Scientist: The binder covers a surface of loops and strands on a restriction endonuclease from Anaerolineae, possibly a single domain of it.

The target sequence is: MAFKKQHVEKWIAAEFPGEKLVSMVASGLWTVDYSGTGSRNPGDHRRTELVASLGLDQELQISPFYSTTFYALTEKQIILGTRSGFSNRPKDIIHAAPLDGLIIHWFDDTVGPNRSRNFVTIFSDGKWRADKTGLTALGRPLKNSTADEFVKALGSHAKQVLNP

The starting minibinder, 86 residues long, is: MNKDLDKMDSDELIKFLKKIAKENYPNGNKYLSISDDEEDDEIVYTIIIEKGGGYSAIQIIRKYDDDDDDEYEYTFTIYEDQPFDQ

What kind of evidence do we have?

Colleague: Every structure and outcome here comes from computation, with nothing measured. Each variant is built on the current lead and compared with it.

Scientist: What do the binder changes E38M, I43L, Q59E and Y72F do together?

Colleague: The variant ranks better and becomes the current lead. All four sit in strands. M38 trades contacts with target K4 and K5 for packing on F3 and T146, while L43 keeps the contact with target N88. E59 gains a salt bridge to target R140 and packs on L138, and F72 settles against target F86. Added nonpolar contact and charge pairing may help, but no single change can take the credit.

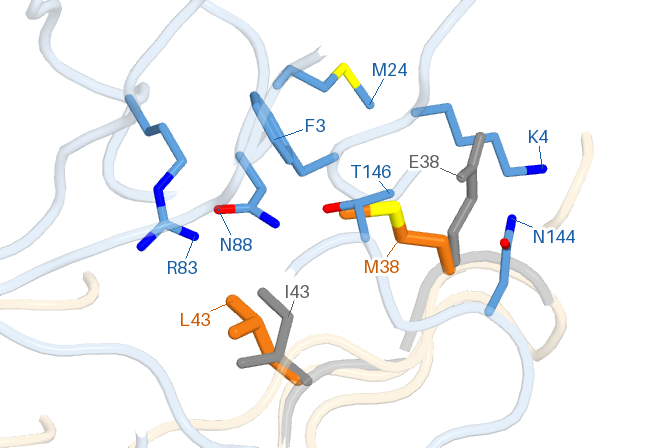
E38M and I43L near target F3, N88 and N144, with old side chains gray, new ones orange and target residues blue. Throughout, dashed lines are the polar contacts of just the one model drawn; the text counts only contacts that most of the models share.

Scientist: What about D41N?

Colleague: It ranks about the same, so the lead stays. This loop residue exchanges a salt bridge with target K4 for a hydrogen bond to the target's A2 backbone, suggesting its charge is dispensable.

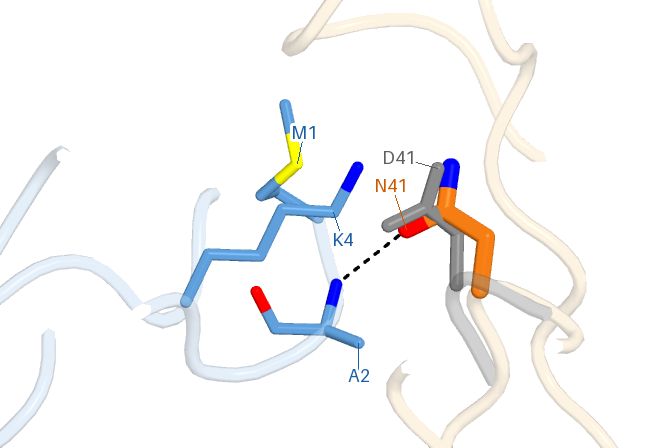
D41N beside target M1, A2 and K4.

Scientist: And I14K, K30R, D37E and I48H?

Colleague: That variant ranks far lower, with no reliable placement on the target. In the lead, I48 rests on target V111, P113 and N114, K30 on V32, and D37 on L142, while I14 grazes W30. Replacing two isoleucines with polar residues could be costly, but the cause is unresolved.

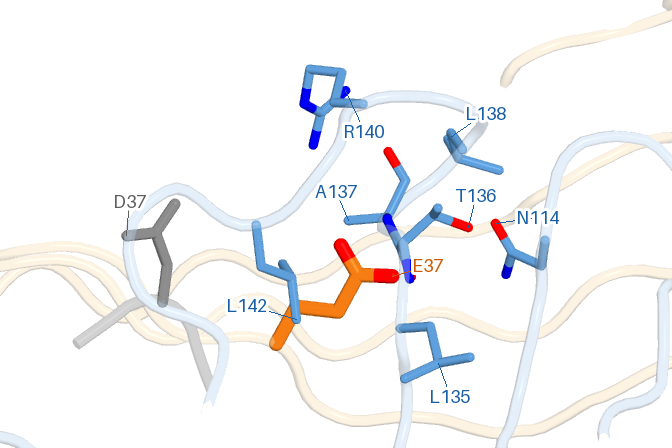
D37E overlaid on the earlier pose, near target R140 and L142.

Scientist: How does L43P fare?

Colleague: It is computed to be strongly unfavorable. Proline hardly reaches target N88, where leucine packs, and binder L32, M38 and E39 lose contacts too. Lacking a backbone NH, proline probably disturbs the second strand.

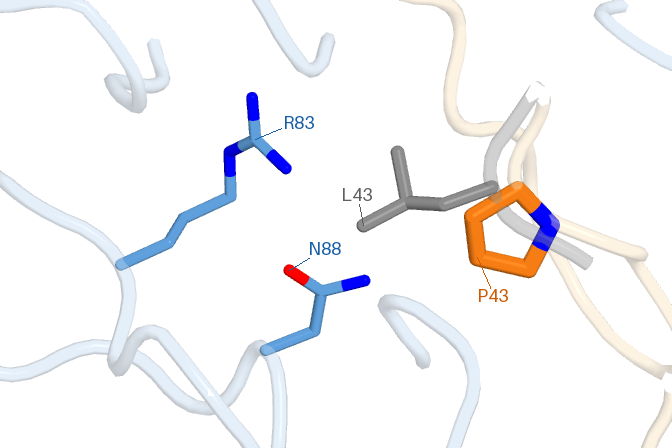
L43P beside target R83 and N88.

Scientist: And L43I?

Colleague: The ranking is essentially unchanged, and L43 stays. Isoleucine also packs on target N88, so either branching pattern seems to fit.

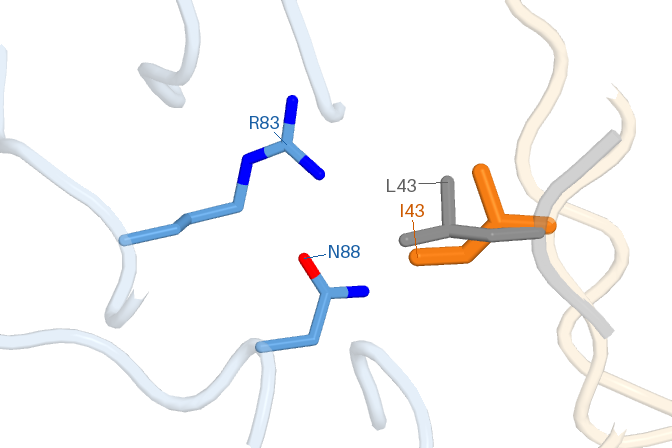
L43I beside target R83 and N88.

Scientist: What happens with D9R, N29Q, L32K and D69W?

Colleague: The variant ranks much worse, and the binder shifts. K32 gives up leucine's packing on target W30 and its backbone bond to K132, and W69 loses the salt bridge to target R89. R9 keeps target F86 but loses G85, while position 29 stays marginal. Removing both a nonpolar contact and a charge pair may explain the drop.

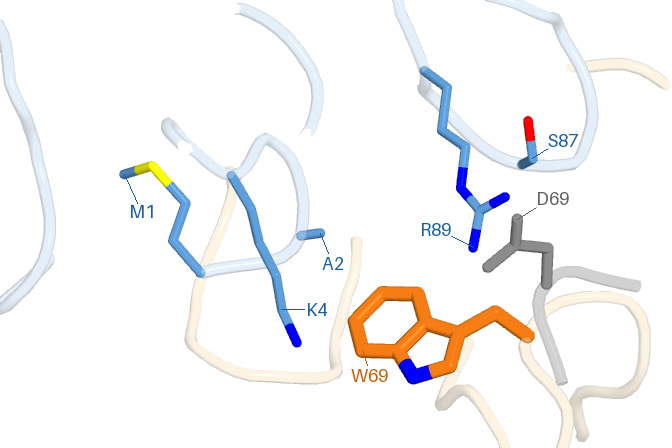
D69W near target M1, S87 and R89.

Scientist: What does I14F do in the helix?

Colleague: It is predicted to weaken binding. Phenylalanine packs on target W30, which isoleucine only grazes, but binder K18, K30 and L32 lose contacts with target T31, V32 and K132, respectively. The ring may displace its neighbors.

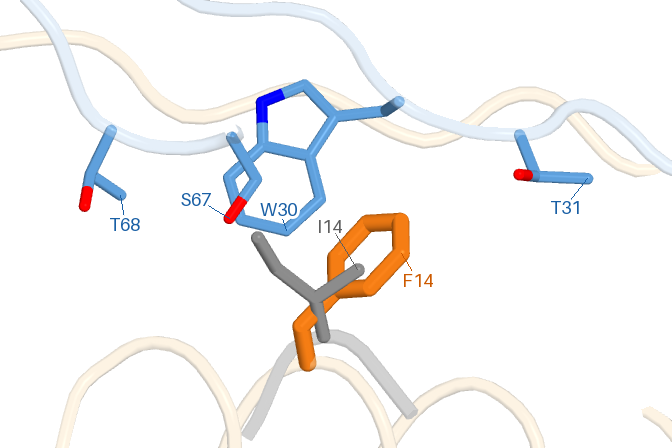
I14F near target W30, T31, S67 and T68.

Scientist: How about K7E, Y31E, L32F and R62Y?

Colleague: That set is far inferior by the score. E31 gains a salt bridge to target K132 but leaves N41, F32 preserves leucine's contacts, and position 7 remains peripheral. Y62 loses arginine's hydrogen bond to the target's G85 backbone, as does the unchanged binder S10. Loosening the hold on that loop is a plausible cause, though not an isolated one.

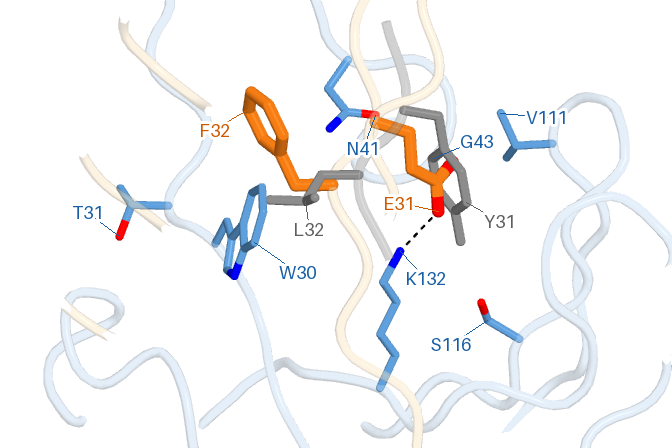
Y31E and L32F near target W30, V111 and K132.

Scientist: And K18R, Y31R, D36N and D68F?

Colleague: They rank level with the current lead and are not kept. R18 adds a salt bridge to target D33, while N36 replaces one to target R83 with a hydrogen bond. R31 still packs on target V111, and F68 hardly reaches target M1. Gains and losses may cancel.

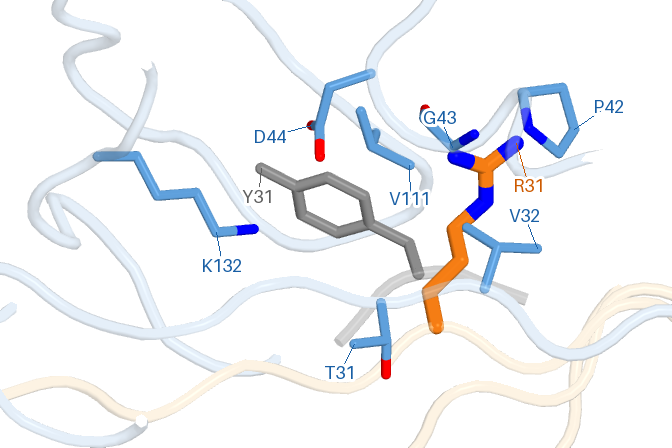
Y31R near target G43, V111 and K132.

Scientist: What comes of D11E, M38E, L43Q and E59Q?

Colleague: The variant ranks about equal, so the lead holds. E11 loses the hydrogen bond to target S67, and Q59 the salt bridge to target R140, which binder D40 picks up. E38 hydrogen-bonds to target K143 and S145, and Q43 to N88. Polar bonds apparently can substitute for packing here.

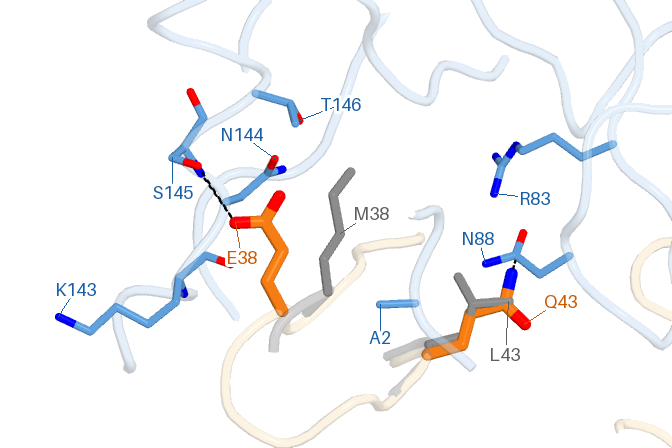
M38E and L43Q near target N88, K143 and S145.

Scientist: What about P26A?

Colleague: It ranks higher and becomes the current lead. Neither residue makes a lasting target contact, but the pose shifts, bringing binder K22 and Y31 onto target V32 as D11 loses its bond to target S67. Alanine suits a helix better than proline, so the benefit may be indirect.

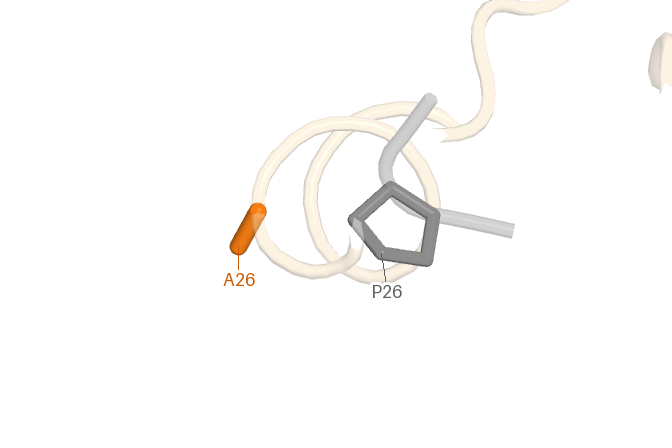
P26A, with no target residue close enough to be drawn.

Scientist: And L43F on that lead?

Colleague: It ranks worse. The ring adds target F3 to leucine's contacts with A2 and N88, but binder D36 and Y45 both lose target W30. The extra bulk may pull the sheet away from that tryptophan.

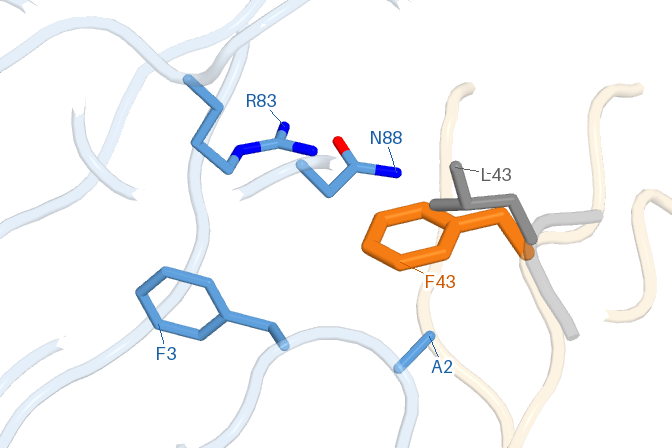
L43F near target A2, F3 and N88.

Scientist: How do Y25W, E59I, Y64M and F72Y fare?

Colleague: They are computed to be highly unfavorable, and no trustworthy pose emerges. In the lead, Y25 packs on target Y34, E59 pairs with target R140, Y64 hydrogen-bonds to the target's F86 backbone, and F72 packs on that same residue. Isoleucine and methionine cannot make those polar contacts, but the blame cannot be assigned.

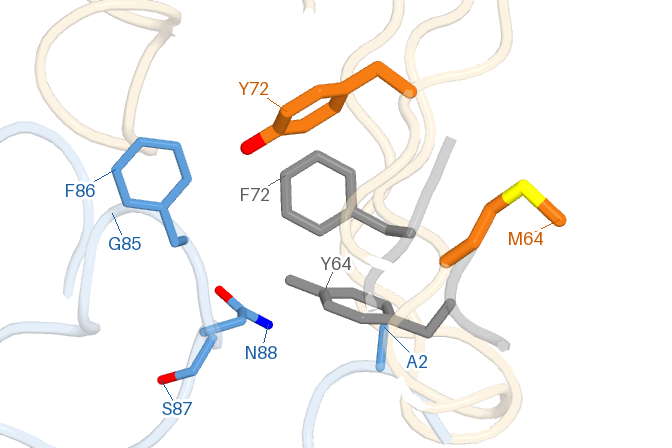
Y64M and F72Y overlaid on the earlier pose, near target F86 and S87.

Scientist: What about S10A, T46N, E59S and F72L?

Colleague: This variant ranks far lower, and its placement is uncertain. In the lead, S10 sits against target G85 with a backbone bond, and T46 bonds to target N114 and packs on L138. Shortening E59 and removing the F72 ring could also loosen the hold on target R140 and F86, though these effects cannot be separated.

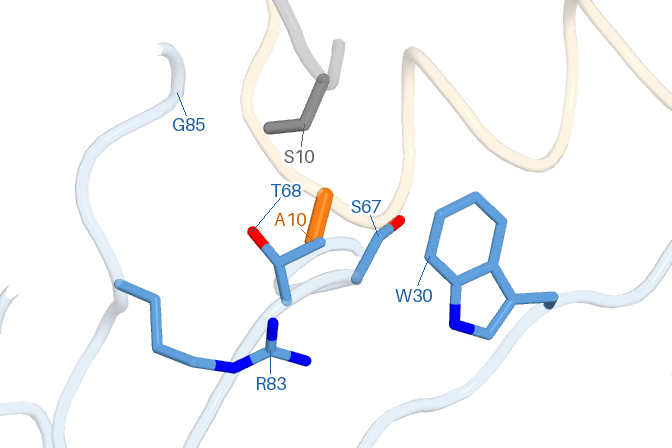
S10A overlaid on the earlier pose, near target S67 and G85.

Scientist: And V44I?

Colleague: It is predicted to strengthen binding and is carried forward. Valine only brushes target A137, whereas isoleucine packs against it, probably filling a small gap while still suiting the strand. Binder E39 and D40 gain bonds to target N144, although I34, D36 and D37 lose hydrogen bonds.

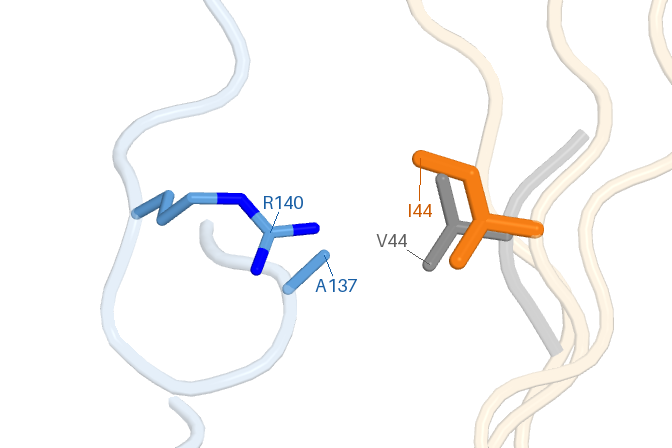
V44I beside target A137 and R140.

Scientist: What does Y64W do?

Colleague: It ranks far worse. Tryptophan packs on target M1, S87 and N88 but loses tyrosine's hydrogen bond to the F86 backbone. The pose shifts, and binder A21, K22 and Y25 leave target V32 and Y34. The missing hydroxyl or the larger ring could be responsible.

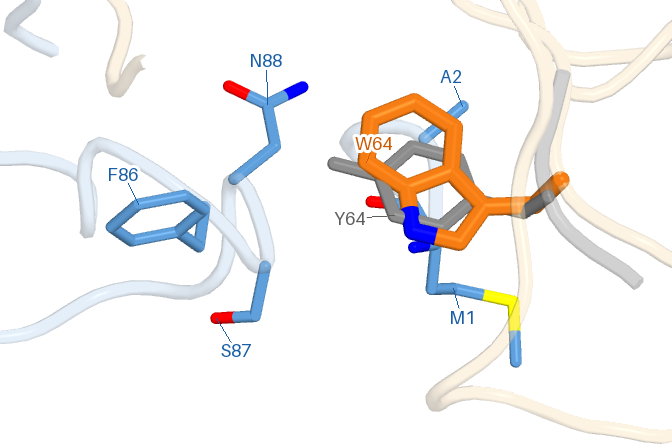
Y64W near target M1, F86, S87 and N88.

Scientist: Which design comes out best overall?

Colleague: The one carrying P26A, E38M, I43L, V44I, Q59E and Y72F. It ranks far better than the start and has a confidently predicted interface.

Its sequence is: MNKDLDKMDSDELIKFLKKIAKENYANGNKYLSISDDMEDDELIYTIIIEKGGGYSAIEIIRKYDDDDDDEFEYTFTIYEDQPFDQ

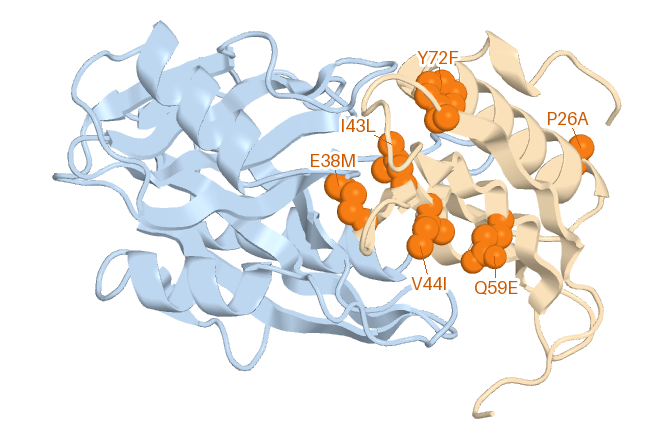
The final complex, with the target pale blue, the binder pale orange and side chains that differ from the start as orange spheres.

Scientist: So what does this target want from a binder?

Colleague: The predictions favor closely fitted nonpolar contact: binder I14 and I34 on target W30, binder A21 and Y25 on target V32 and Y34, and binder I44, T46 and I48 along target A137, L138 and P113. Alanine is preferred over proline at binder position 26, and a medium-sized side chain at 43 suits target N88.

The target's G85–F86 loop offers backbone hydrogen bonds to binder S10, R62 and Y64, with F72 packing alongside. Binder acids D36, E59 and D69 meet target R83, R140 and R89, although the charges at 36 and 59 can be lost in some combinations without a clear penalty.

The predictions argue against proline at binder position 43, phenylalanine at 14 or 43, and tryptophan at 64. Those larger rings each gain local contact while costing contacts elsewhere.